# A helical minibinder against glycine cleavage system H protein 2

A tyrosine on a β-strand marks this site, with valines and acidic side chains spread around it. The target is the eukaryotic glycine cleavage system H protein 2, mitochondrial-like isoform X1, and the binder is an 85-residue design that meets it with two helices. All structures and binding changes here are computed predictions rather than measurements.

Target sequence: MLLNLNFCVLKDLKYADTHEWVKVEGDSATIGITDHAQDHLGDVVYVELPEVGATVSQGKNFGAVESVKATSDINAPVSGEILQVNDELSEKPGFVNGSPYEKGWIIKVKISDPSELNSLMDDEKYKKFCEEEGKH

Starting binder: SVRARYLRAYRRYDEAREILQIILQAIRAVKRLMERHGASGALRALLAYLQSLAEYHRAILRREYREYQREEEAYERWLRRRRRQ

Predicted complex (target, then binder):
């Protein structure tokens, strides 16, 4: 009845080693932070959101999450132009905690370099990465 | 009582969280005004003040969260001991 994992990893997403997820839909992508990331951050009090039309670059921060424990950058897992920002997070930052893969999405981008997806992990590699990270 | 300390710690933590959230929302609003109307000296000064206030209240939130966690643990230990007696 209760799942035996500390966190959920979805099958059809790509993942960065800084714990962002990517859902690719044609030439665009939706981006958020993983269940693993929100669990380690604790209660999210604020999400610093970028503006529509801004450019993001793979590996560079585009926003931040303020939690009860820490302030953490959100890094772009792929390069592109921001098409949409989840403005609900300005009033309901807890969606990042309670619904990281659905209501907690952060930006949607038009992907500018699809080859960058090759450097991201699938669900099985990401699970393994999280297990190795927790050994320390 | 242990329960009363726990509830007071939770209330202090929750208030600290809400205060920081309001300050960060104000910072966002000022940044948007600066983008639309230019970064006047007054807006830059207000932003700097709010950022300093956010740092101050971030420290408060961290402290109150730790205190709340300690009191929660103490209350849970008290509950476990009571069930054995």

The binder's first helix runs past target D43, V45, the tyrosine Y46 and E51, while its second faces target residues E66 to A70. Edited positions always belong to the binder. Each candidate is built on, and compared with, the current lead, initially the starting design.

## Around Y46 and the V68 loop

The first candidate changes Q to R at position 25 and R to T at position 28. Q25 rests on target Y46 and hydrogen-bonds to the S90 backbone; R28 also bonds to S90. The variant is predicted to bind better and becomes the current lead. R25 keeps the glutamine's contacts and adds a salt bridge to target E91, while T28 hydrogen-bonds to Y46. Either edit could be responsible.

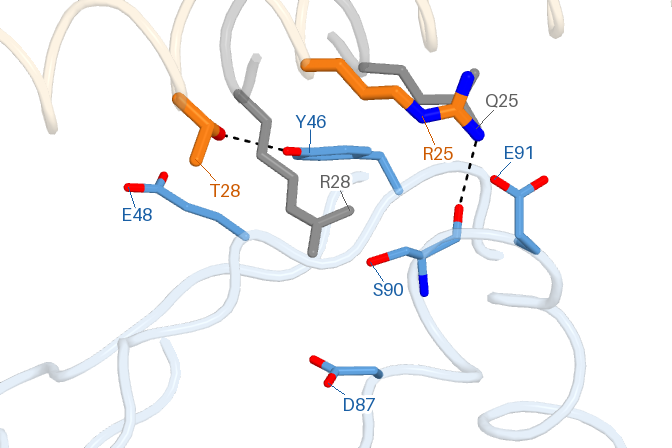
Q to R at position 25 and R to T at position 28 near target Y46, S90 and E91, with old side chains gray, new ones orange and target residues blue. The close-ups each come from a single predicted structure, whose polar contacts are dashed; only those that persist from model to model count as bonds in the text.

Next come R to Q at position 17, which lies against target V45, and R to K at position 62, which pairs with target E66 and bonds to the V68 and K69 backbone. Predicted binding deteriorates. Both replacements only graze the target. Lysine keeps the charge but probably cannot reproduce arginine's spread of hydrogen bonds.

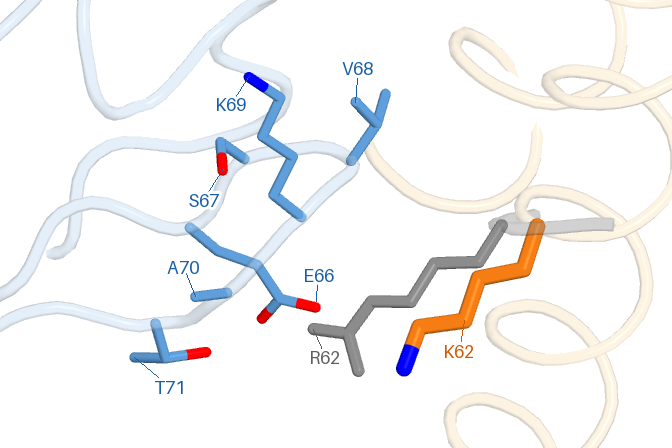
R to K at position 62, beside target residues E66 to T71.

Another candidate combines R to Q at position 25, the contact with target Y46, S90 and E91, and R to F at position 58, a salt-bridge partner of target E66. The current lead is predicted to remain by far the better binder. The variant finds no reliable placement. Since the starting design docks with Q25, suspicion falls on replacing a charged partner of E66 with a nonpolar ring.

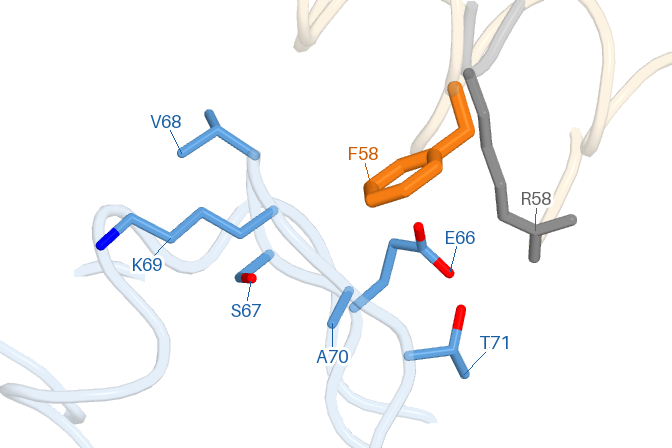
R to F at position 58 near target E66 and T71, with the variant superimposed on the earlier design's pose.

## The E51 edge

R to F at position 25, over target Y46, is paired with R to L at position 32, where arginine forms a salt bridge with target E51 and bonds to the L49 backbone. Relative to the current lead, this sharply lowers predicted affinity. F25 hardly reaches Y46, and L32 merely leans on E51. Losing polar contacts at both positions is the likely cost.

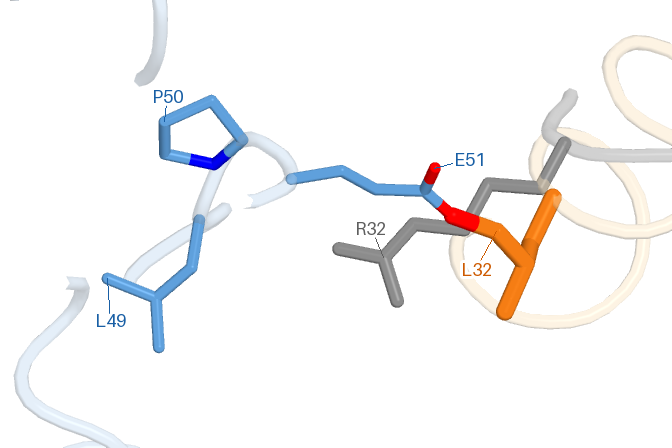
R to L at position 32, beside target L49, P50 and E51.

The same arginines, facing target E91 and E51 respectively, are then edited R to K at position 25 and R to S at position 32. The change decreases the binder's modelled affinity. K25 preserves the arginine's contacts, whereas S32 makes no lasting contact, which suggests that serine is too short for this edge.

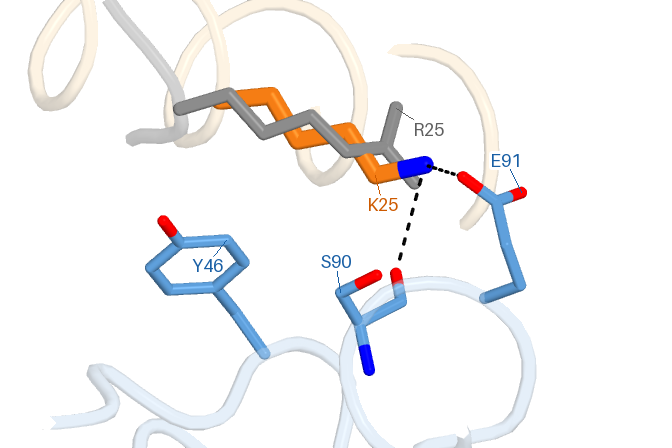
R to K at position 25, beside target Y46, S90 and E91.

Y to R at position 13 accompanies R to K at position 32. Y13 bonds to target D43 and rests on V68; R32 holds target L49 and E51. Predicted binding falls below that of the current lead. R13 only brushes D43, and K32 keeps the salt bridge but loses the backbone bond. Positive charge apparently does not make up for these losses.

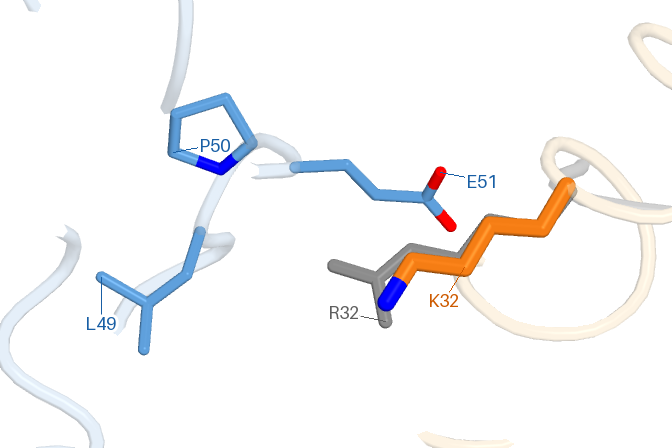
R to K at position 32, facing target L49, P50 and E51.

## The surface formed by V45, Y46 and E66

This candidate changes L to F at position 20 and L to R at position 24. Both leucines touch target E66, and L24 also covers Y46. The interface is predicted to bind worse. F20 spans V45 and E66, and R24 forms salt bridges with target E48 and E66, but binder R25 loses its bond to S90. The new ion pairs may not repay burying a charge and disturbing neighbors.

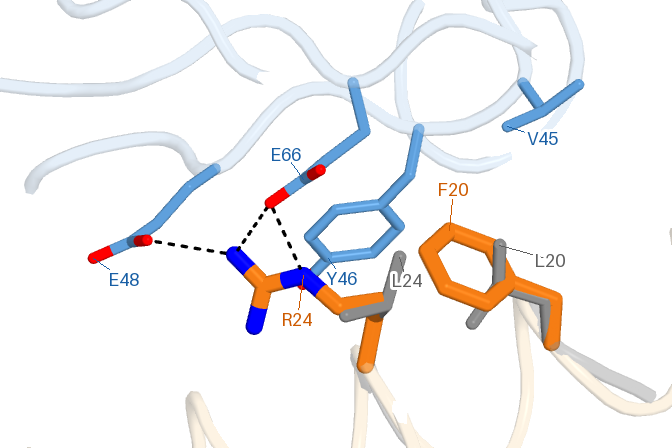
L to F at position 20 and L to R at position 24, against target V45, Y46, E48 and E66.

L to F at position 20 is next combined with L to M at position 24, replacing the same leucines over target E66 and Y46. Predicted binding improves, and both edits enter the current lead. F20 again spans V45 and E66, while M24 lies against Y46 and shares a backbone hydrogen bond with it. Only position 24 differs from the preceding candidate, so methionine is favored over arginine, plausibly for being flexible and uncharged.

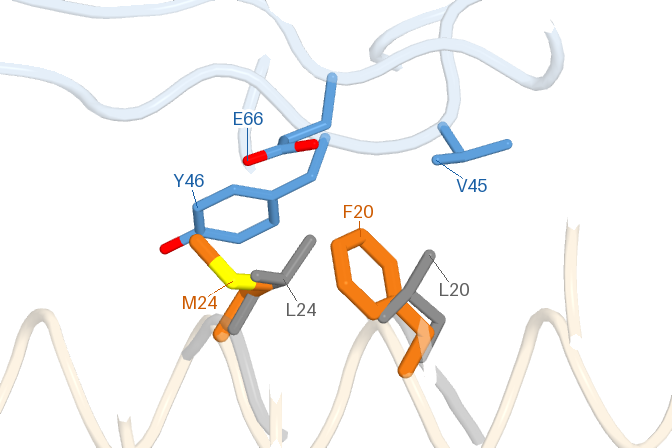
L to F at position 20 and L to M at position 24, against target V45, Y46 and E66.

M to W at position 24, on target Y46, comes with R to E at position 32, the partner of target E51. The current lead is expected to bind far better than this variant. W24 spreads over Y46, E48 and E66 without the backbone bond, and E32 disengages. Repulsion from E51 is a likely cause, though the bulky indole may contribute.

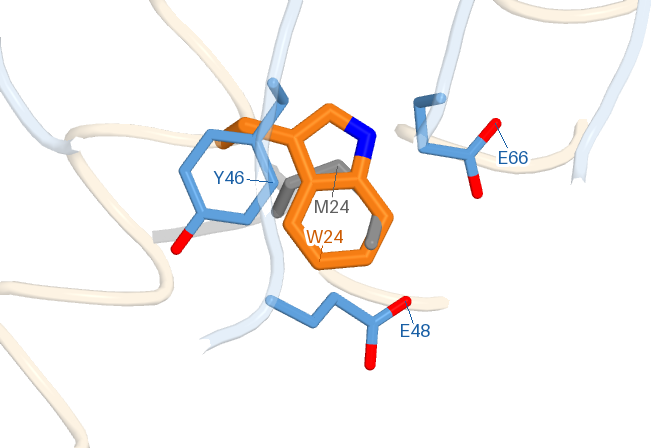
M to W at position 24, beside target Y46, E48 and E66.

## The second helix and the flanking contacts

T to I at position 28 is tested with R to Q at position 58. T28 bonds to target Y46, while R58 engages target E66 and T71. Computed affinity drops far below the baseline, and no dependable docked arrangement emerges. Isoleucine lacks the hydroxyl and glutamine the charge, so either loss may explain it.

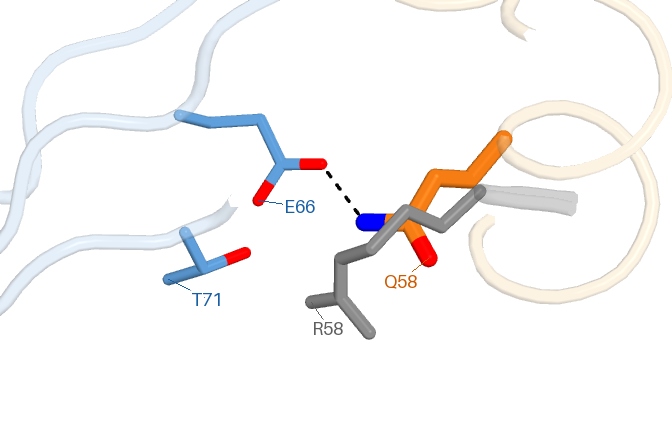
R to Q at position 58, near target E66 and T71.

The following candidate carries Q to Y at position 21 and R to S at position 62. Q21 bonds to the target's V45 backbone; R62 lies along V68 to A70 and bonds to A70 and T71. These edits decrease predicted affinity. Y21 reaches target Y46 and S90, but binder M24 loses its backbone bond and S62 scarcely meets V68. Serine is probably too small to follow the loop.

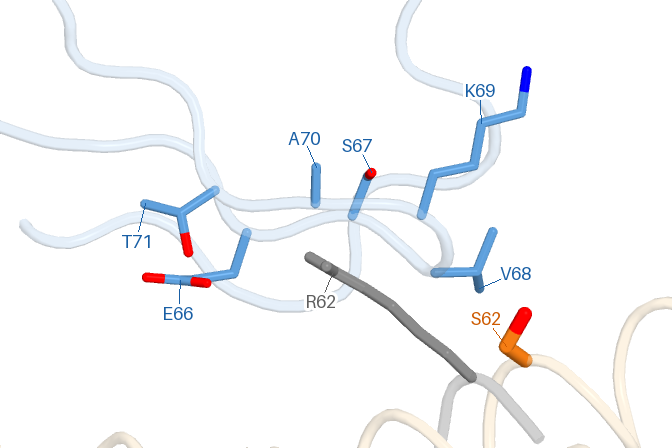
R to S at position 62, alongside target residues E66 to T71.

F to G at position 20, over target V45 and E66, joins R to M at position 32, at target L49 and E51. Modelled binding deteriorates greatly, leaving the variant's position uncertain. Glycine removes the ring and tends to destabilize helices, while methionine cannot form a salt bridge; both could matter.

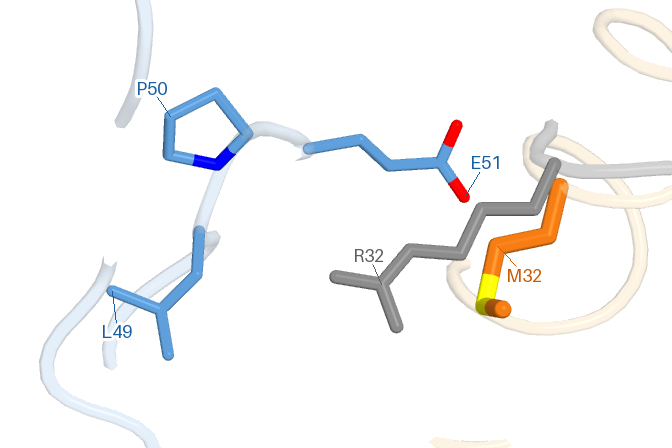
R to M at position 32 near target L49, P50 and E51, with the variant overlaid on the earlier design's pose.

F to L at position 20, again over target V45 and E66, is combined with R to H at position 25, now resting on target Y46. This variant is predicted to bind less well. L20 keeps the same partners and H25 touches Y46 and S90, but binder M24 and R62 each lose a backbone bond. The shorter side chains may seat the helices differently.

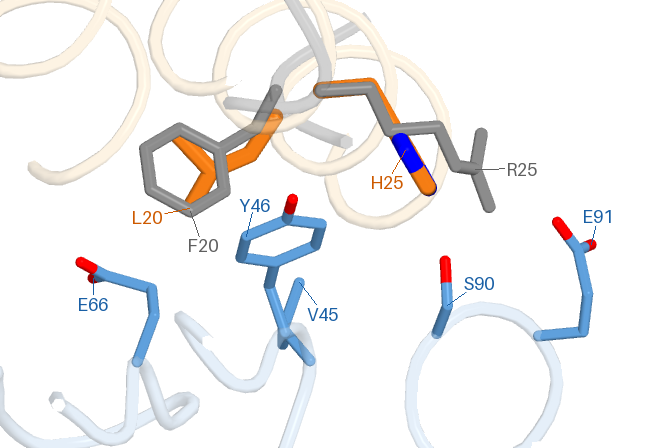
F to L at position 20 and R to H at position 25, near target V45, Y46, E66 and S90.

E to R at position 35, where glutamate sits near the like-charged target E51, accompanies R to Q at position 62, along the target's V68 loop. Predicted binding weakens. R35 forms a salt bridge with E51, but Q62 only skims V68 and K69. The lost loop contacts probably outweigh any benefit of the charge reversal.

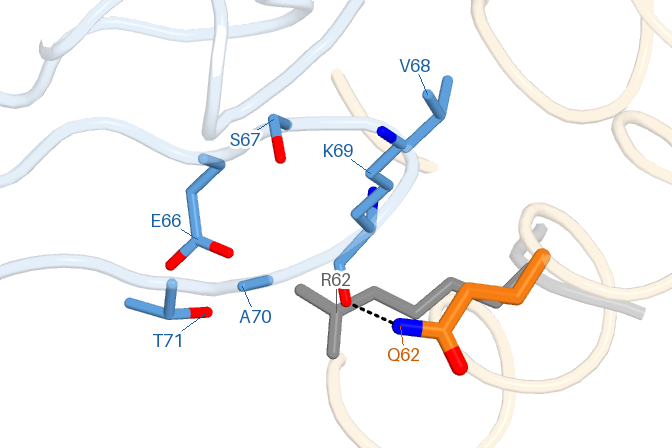
R to Q at position 62, next to target residues E66 to T71.

## The V45 patch

R to M at position 17 and F to Y at position 20 replace two residues lying on target V45, the latter also touching E66. The current lead is predicted to stay far ahead. Both replacements keep those contacts, and Y20 adds a hydrogen bond to E66. Binder M24, K31 and R58 lose polar contacts with target Y46, E48 and T71, respectively, but the contacts do not readily explain so large a drop.

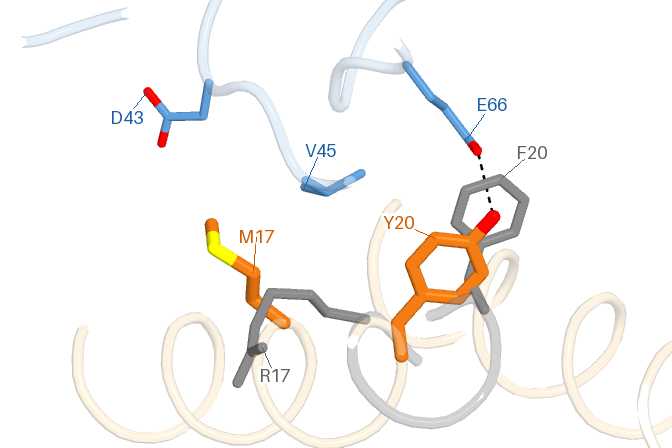
R to M at position 17 and F to Y at position 20, near target D43, V45 and E66.

R to V at position 17, on target V45, is paired with E to R at position 18, which has no persistent target contact. The pair raises predicted affinity and is carried forward. V17 sits against V45, R18 stays free, and binder R62 gains a bond to the target's S67 backbone. A compact nonpolar contact or added positive charge near an acidic surface could account for the gain.

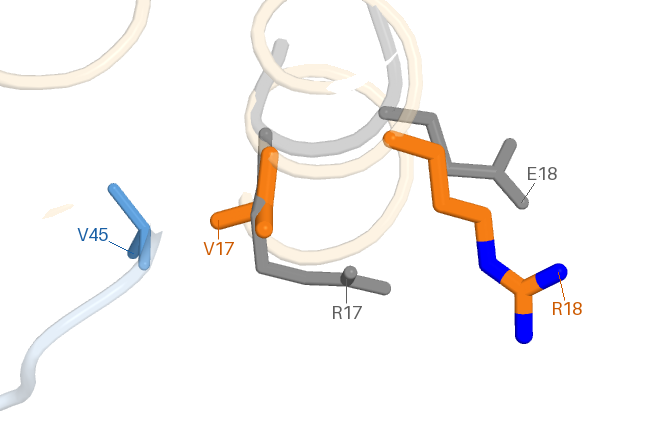
R to V at position 17 and E to R at position 18, with target V45.

## The interface as a whole

This candidate is the best overall, with a confidently modelled interface and predicted binding far better than the starting design's. It carries V17, R18, F20, M24, R25 and T28.

Final binder: SVRARYLRAYRRYDEAVRIFQIIMRAITAVKRLMERHGASGALRALLAYLQSLAEYHRAILRREYREYQREEEAYERWLRRRRRQ

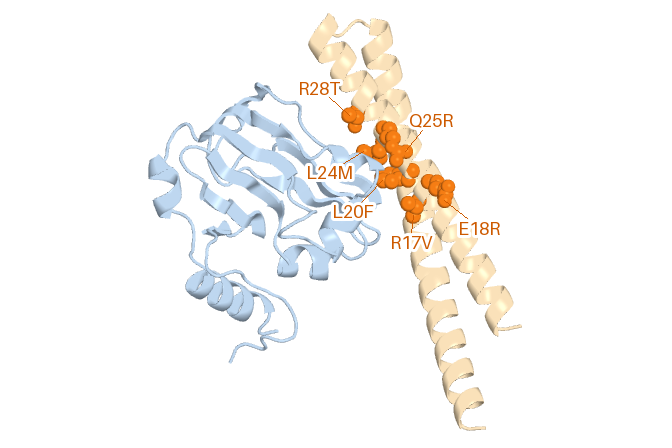
The final complex, with the target pale blue, the binder pale orange and side chains that differ from the start as orange spheres.

Because the edits come in pairs, most single-position preferences are inferences. The predictions favor a nonpolar center, with binder V17 and F20 on target V45 and M24 on target Y46. Around it they favor hydrogen bonds from binder Q21, R25 and T28 to the target's V45 backbone, S90 backbone and Y46, respectively, and binder Y13 against target V68.

They also favor arginine at binder position 32 for target E51, at 58 for E66 and T71, and at 62 for the S67 to T71 stretch. Every candidate replacing one of these three is predicted to bind worse, even with lysine at 32 or 62. The predictions therefore argue against shortening or neutralizing these arginines and against an acid at position 32. They also disfavor arginine at 24 and, less certainly, tryptophan there or glycine or tyrosine at 20.